How does a small protein grip a helical surface where exposed leucines lie among charged side chains? It has to cover the greasy middle while accommodating glutamate, lysine and arginine around the rim. That is the problem posed by our target, a phage protein from Alcaligenaceae, and we approach it with a 67-residue minibinder. Every structure and binding effect here is computed rather than measured.

Here is the target: MSKLTGDDLIWNWVRWTWSGATVGNMEVYVSEEEDYRPINHHHAMEVEAMHAALPWHERMIIIAEYPQKNVMFGQLEGRARMAKALDWIADTTGVALTETEYKLYLGLFRSLVERRLA

And here is the starting binder: NSDEDAKALLELLLKIQEGDKVDAKDLKKAKKMFKKFYKKNYKKPKFQRAIDYAQRAIEMYAEILAS

Predicted starting complex, target first:
């Protein structure tokens, strides 16, 4: 109940990126959910660093699964989102991931984030 | 063959990932499968991604189980 999951921590990072909490982001508008759930800046910065350290094909999985409102994945559900993400990753990086690999990388990142910060 | 071995290894790792806790028997099996797979395939570019993932995942699950 009070225990943070990797999913919670990654969504906190996404809210942080939308809010423009970083210094110098003058075009930031507050997301609809920012008022309800305070942003933990320390956690967000740690997740940002962990995400930035991933190979590009792994980073793209996280982007697709935690979409901002104005991204191509925000209106898609589960299987459709994964299928579109796999095509996007292959087109962008040349890496043709299987559904199993996609799920594995997503879960590994969630677990690493949770283990480090929760 | 090595394609089937890679698939089996990654599917076992997915099973471990989806469980409530890291199952010690499954992890032991994954380590054994990974050792054999690595020895046979470590020079093959085709399998480098599977090797990299499996190594990272097994290390993480071992740490989780030990804590």
């Amino acid at each position: 109940m009070s225990k943070l999951t990797g999913d919670d921590l990654i969504w906190n990072w996404v809210r942080w990126t939308w809010s423009g909490a970083t210094v110098g982001n003058m075009e930031v508008y507050v997301s609809e959910e920012e008022d309800y759930r305070p942003i933990n800046h320390h956690h967000a910065m740690e997740v940002e660093a962990m995400h930035a350290a991933l190979p590009w094909h792994e980073r793209m999985i996280i982007i697709a699964e935690y979409p901002q409102k104005n991204v191509m994945f925000g209106q898609l559900e589960g299987r459709a989102r994964m299928a579109k993400a796999l095509d996007w990753i292959a087109d962008t990086t040349g890496v043709a991931l299987t559904e199993t690999e996609y799920k594995l990388y997503l879960g590994l990142f969630r677990s690493l984030v949770e283990r480090r910060l929760a | 063959n090595s394609d089937e071995d890679a698939k089996a290894l990654l599917e076992l790792l997915l099973k471990i990932q989806e469980g409530d806790k890291v199952d010690a028997k499954d992890l032991k099996k994954a380590k054994k499968m990974f050792k054999k797979f690595y020895k046979k395939n470590y020079k093959k570019p085709k399998f480098q991604r599977a090797i990299d993932y499996a190594q990272r995942a097994i290390e993480m699950y071992a740490e989780i189980l030990a804590s």

The binder presents its first and third helices to the site. Each variant is built on the best design so far, which we call the working design.

We begin with Q17->M in helix 1, where glutamine lies against the target's L104 and G107 and hydrogen-bonds to its K103 backbone. Provided this substitution is present, the binder's hold is predicted to tighten. Methionine gives up the hydrogen bond but also reaches the target's L108, and in this setting the extra nonpolar contact may be the better bargain. We keep it.

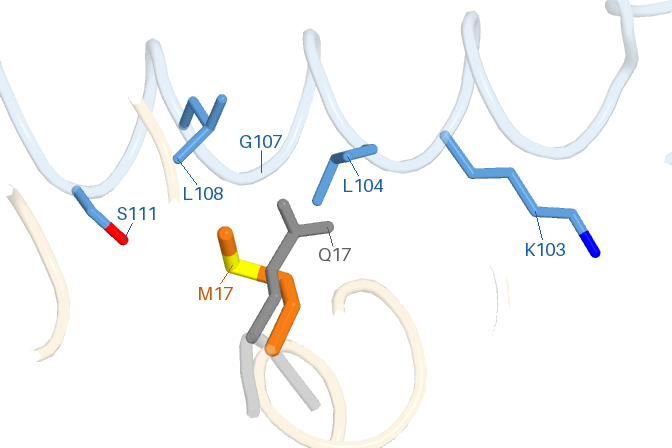
Q17->M, with the old side chain gray, the new one orange, and target residues including K103, L104, G107 and L108 blue. The close-ups each come from a single predicted structure, whose polar contacts are dashed; the discussion ignores those that don't recur across predictions.

Next is A57->L in helix 3, where alanine rests on the target's L108. This substitution is expected to lower affinity sharply. No reliable complex emerges, perhaps because there is little room for a larger side chain.

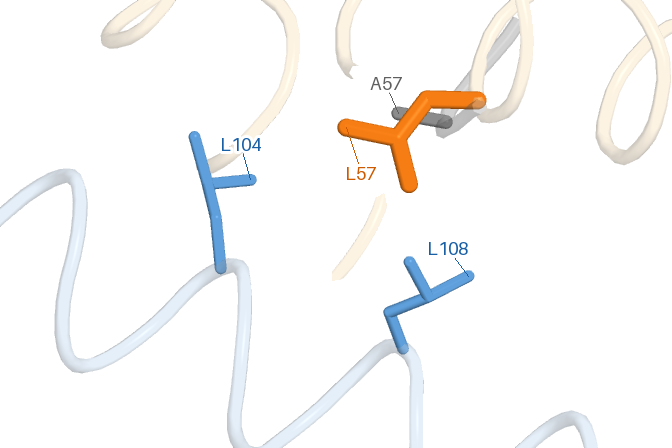
A57->L beside the target's L104 and L108.

Now consider L14->F/E18->W/I64->W. Binder L14 touches the target's T100 and K103, E18 grazes its K103, and I64 meets its R115. It would seem that predicted affinity ends up far lower. There is no trustworthy arrangement to inspect; aromatic bulk may crowd the interface, but we cannot single out a culprit.

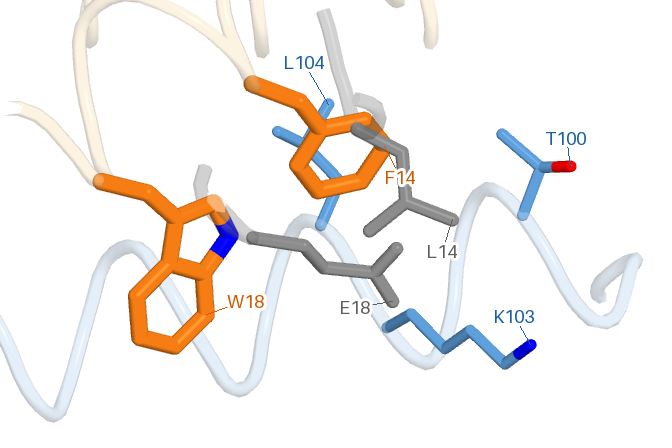
L14->F/E18->W with the target's T100, K103 and L104.

A50->V changes a helix 3 alanine with no lasting target contact. When it is introduced, the modelled complex is about as tight as before. Valine only brushes the target's E101, apparently too lightly to matter, so alanine stays.

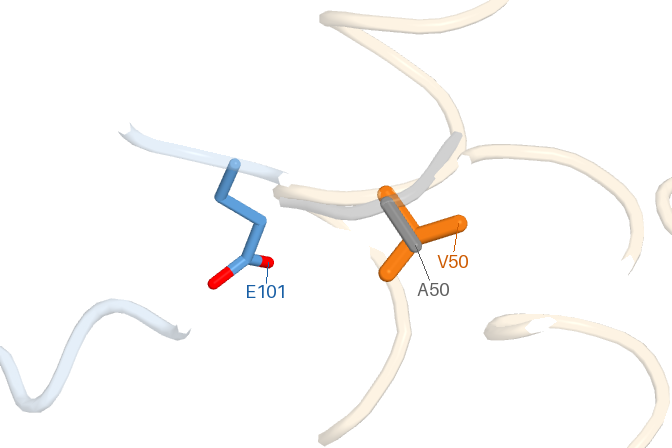
A50->V near the target's E101.

In E11->Q/L14->F/A57->I, the original glutamate skims the target's T100, the leucine meets its T100 and K103, and the alanine sits on its L108. With the working design as the baseline, predicted affinity falls steeply, and the binder cannot be placed with confidence. Both F14 and an enlarged position 57 echo earlier losses, so either could contribute.

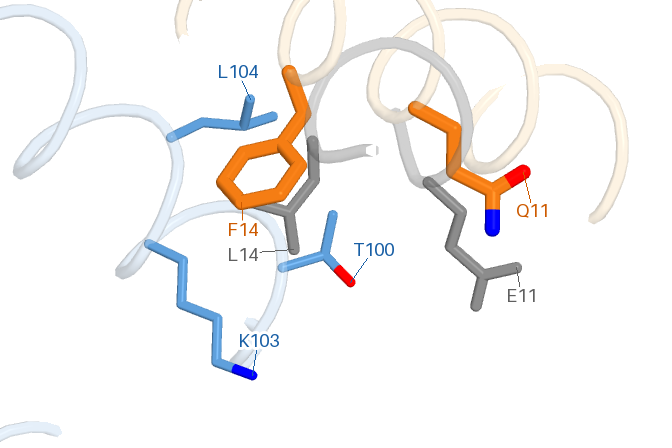
E11->Q/L14->F with the target's T100, K103 and L104.

At the binder's tail, S67->Q replaces a serine hydrogen-bonded to the target's R115. With glutamine present, the predicted grip holds about steady. The bond disappears, which suggests it is worth little. We leave the serine in place.

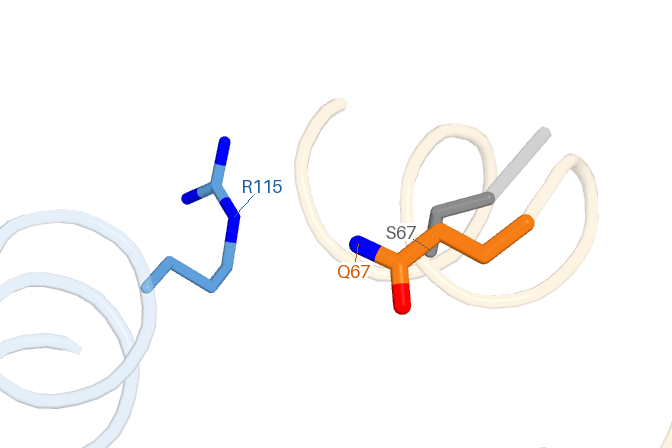
S67->Q near the target's R115.

L10->R/L13->V/L14->F alters helix 1, where L10 meets the target's E101, L13 its L104, and L14 its T100 and K103. The combination is expected to lower affinity greatly. No dependable complex results; disturbing this leucine face may harm the interface or the binder's own fold.

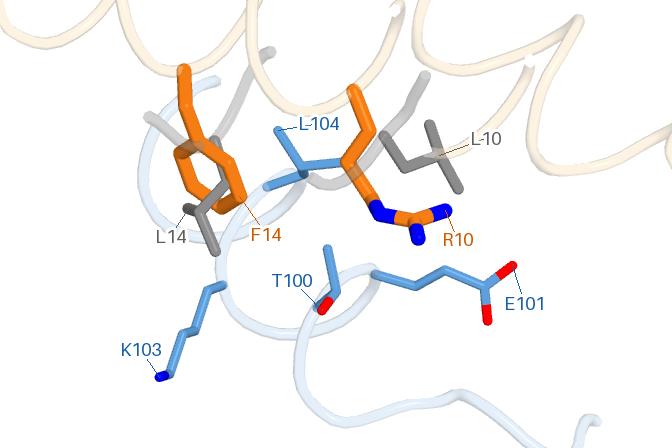
L10->R/L14->F with the target's T100, E101, K103 and L104.

R49->V replaces a helix 3 arginine that lies along the target's V95, L97 and E101, hydrogen-bonds to its A96 backbone and forms a salt bridge with E101. It would seem that this leaves computed affinity much lower. The binding arrangement becomes uncertain, and a short, branched valine plausibly cannot reach the target's loop.

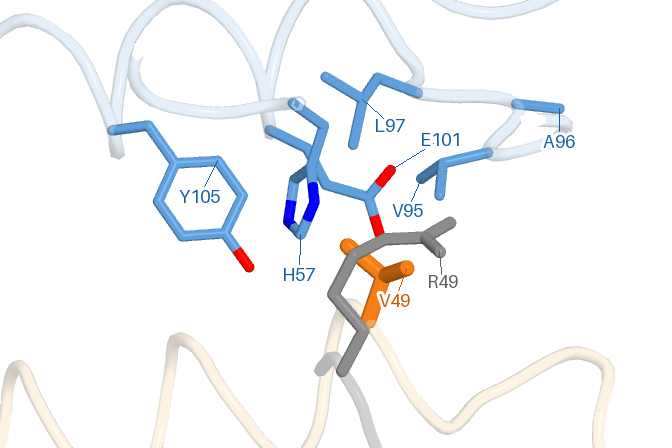
R49->V with the target's V95, A96, L97 and E101.

Take L13->M/E63->W/I64->K. The leucine touches the target's L104, while the glutamate pairs with the charge of its R115 and the isoleucine leans on that same arginine. When these substitutions are introduced, the modelled complex is tighter. Methionine stays on L104, tryptophan lies against R115, and lysine hydrogen-bonds to the target's S111. An aromatic ring may suit arginine better than an exposed salt bridge does, but the credit belongs to the set, and we carry all three forward.

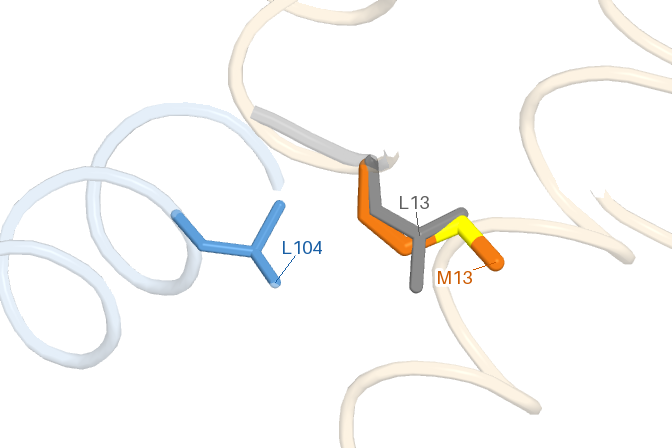
L13->M against the target's L104.

Y53->L concerns a helix 3 tyrosine that contacts the target's E58, E101 and Y105, with a hydrogen bond to E58. Relative to the working design, it raises predicted affinity. Leucine exchanges the target's E58 for its L104, while binder L10 gains contact with L104 and binder R56 with the target's L108. The smaller side chain probably lets the nonpolar faces settle together, and we adopt it.

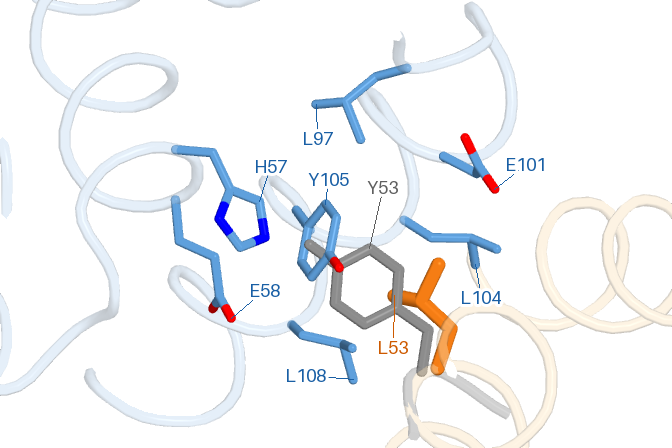
Y53->L among the target's E58, E101, L104, Y105 and L108.

Further along helix 3, M60->V replaces a methionine spanning the target's S111, L112 and R115. Provided valine is present, the hold is predicted to stay much the same. It touches the target's L108 and S111, while binder K64 loses its hydrogen bond, so gains and losses may cancel. Methionine remains.

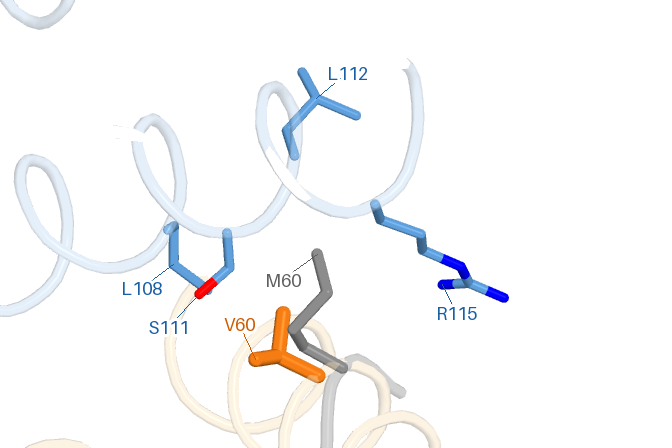
M60->V with the target's L108, S111, L112 and R115.

Now try L14->F/L53->N/E59->D. Binder L14 covers the target's T100, K103 and L104, L53 covers its E101, L104 and Y105, and E59 grazes its R115. Together these substitutions are expected to lower affinity. Asparagine hydrogen-bonds to the target's Y105 and aspartate makes no lasting contact, while binder positions 10, 14 and 53 all let go of L104. Uncovering that target leucine is a likely cost.

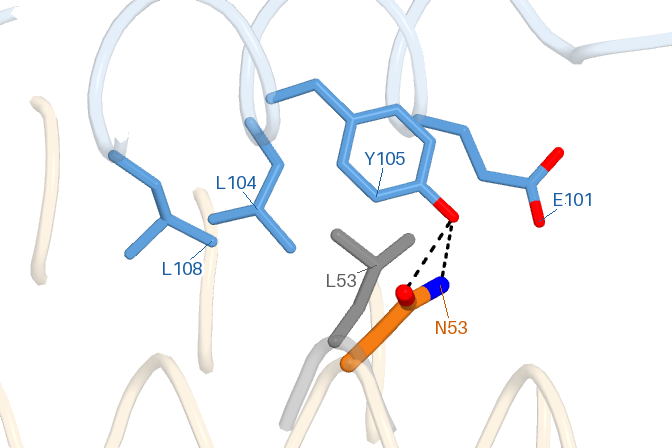
L53->N with the target's E101, L104, Y105 and L108.

E11->D shortens the helix 1 glutamate that skims the target's T100. It would seem that predicted affinity stays about where it was. Aspartate gains a hydrogen bond to T100, but competition from water may leave little net benefit. We do not retain it.

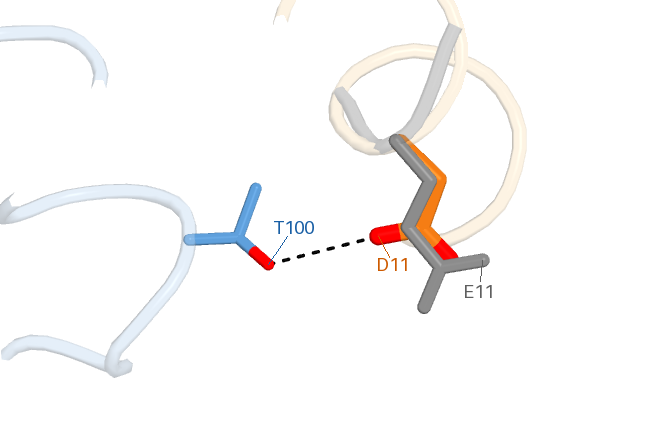
E11->D beside the target's T100.

M17->Q restores the original glutamine where methionine covers the target's L104, G107 and L108. When it is introduced, the modelled complex is scarcely different in strength. The bond to the target's K103 backbone returns and the L108 contact goes. Methionine's earlier advantage may depend on the surrounding residues, though the contacts do not explain how. M17 stays.

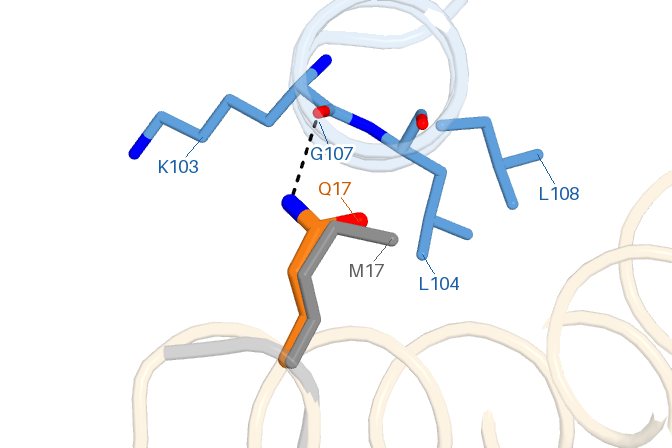
M17->Q with the target's K103, L104, G107 and L108.

In E11->L/M17->I/R49->M, the glutamate grazes the target's T100, the methionine covers its L104, G107 and L108, and the arginine engages its A96, L97 and E101. Against the working design, predicted affinity remains near baseline. Leucine and isoleucine preserve their predecessors' contacts, while M49 lies on the target's L97 and Y105. A long, flexible chain may therefore compensate for arginine's polar bonds. The working design is unchanged.

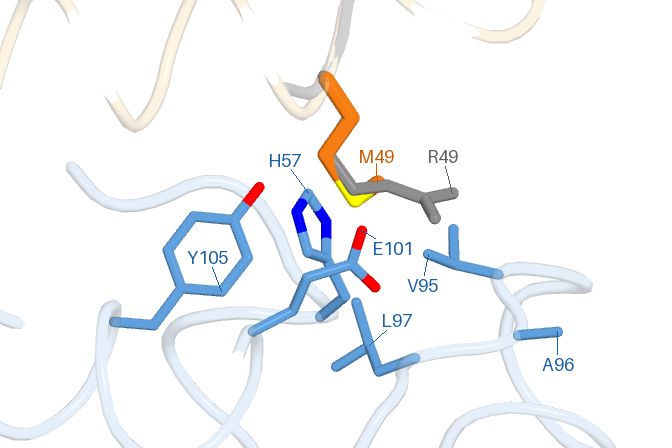
R49->M with the target's A96, L97, E101 and Y105.

E11->L alone again replaces the glutamate at the edge of the target's T100. With leucine present, the computed grip is essentially unchanged. It too hardly reaches T100, suggesting a peripheral position, and we keep glutamate.

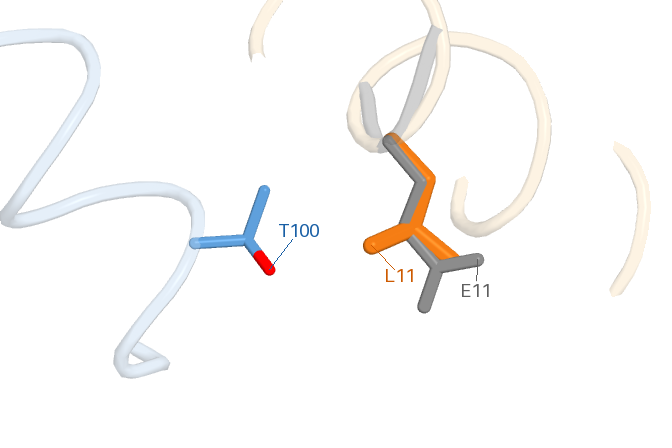
E11->L near the target's T100.

Consider E11->K/R49->Y/M60->Y. Binder E11 brushes the target's T100, R49 engages its A96, L97 and E101, and M60 spans its S111, L112 and R115. This set is expected to lower affinity. Lysine stays marginal, Y49 shifts to the target's H57 and V95, and Y60 retains only its S111. Binder R56 also leaves the target's L108, and K64 loses its hydrogen bond. Rigid rings may fit poorly where flexible chains lay, although neither tyrosine is tested alone.

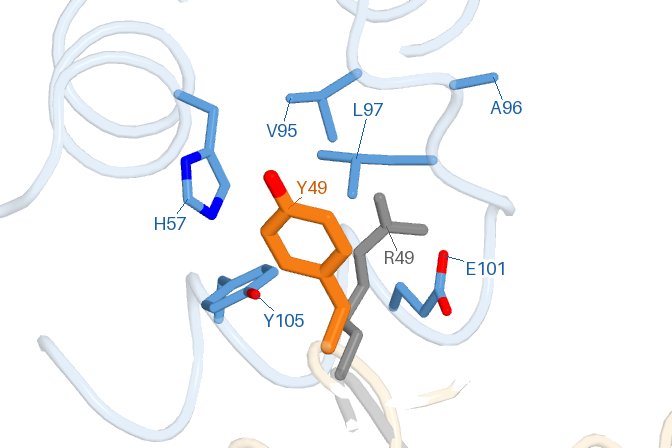
R49->Y with the target's H57, V95, L97 and E101.

The best design overall thus carries L13->M/Q17->M/Y53->L/E63->W/I64->K. It is predicted to bind far better than the starting design, through a confidently modelled interface.

Its sequence is: NSDEDAKALLELMLKIMEGDKVDAKDLKKAKKMFKKFYKKNYKKPKFQRAIDLAQRAIEMYAWKLAS

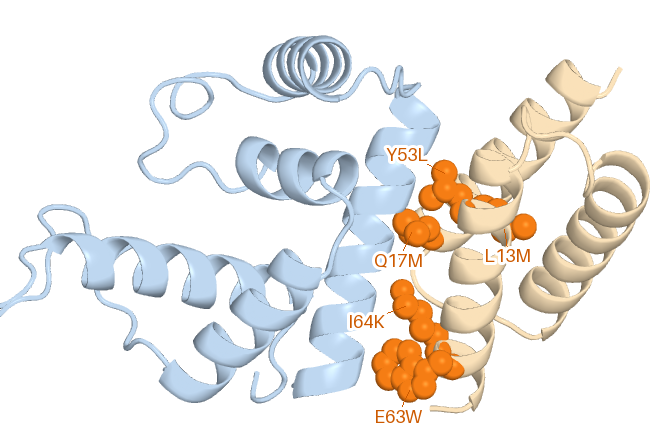
The whole final complex, with the target pale blue, the binder pale orange, and side chains that differ from the start as orange spheres.

So what does this target want? The predictions favor aliphatic side chains around its L104 and L108: leucines at binder positions 10, 14 and 53, with methionines at 13 and 17, although 17 also accepts glutamine or isoleucine in the improved design. They favor a long, flexible residue at 49 reaching the target's L97, and methionine or valine at 60. At the rim, binder R56 pairs with the target's E58, while W63 and K64, favored as a set with M13, meet its R115 and S111.

The predictions argue against enlarging binder A57 or shortening R49 to valine. With less certainty, since these come only in combinations, they also discourage phenylalanine at 14, asparagine at 53 and tyrosine at 49 or 60. Hydrogen bonds from peripheral positions 11 and 67 make little predicted difference, so covering the target's exposed leucines without crowding them comes first.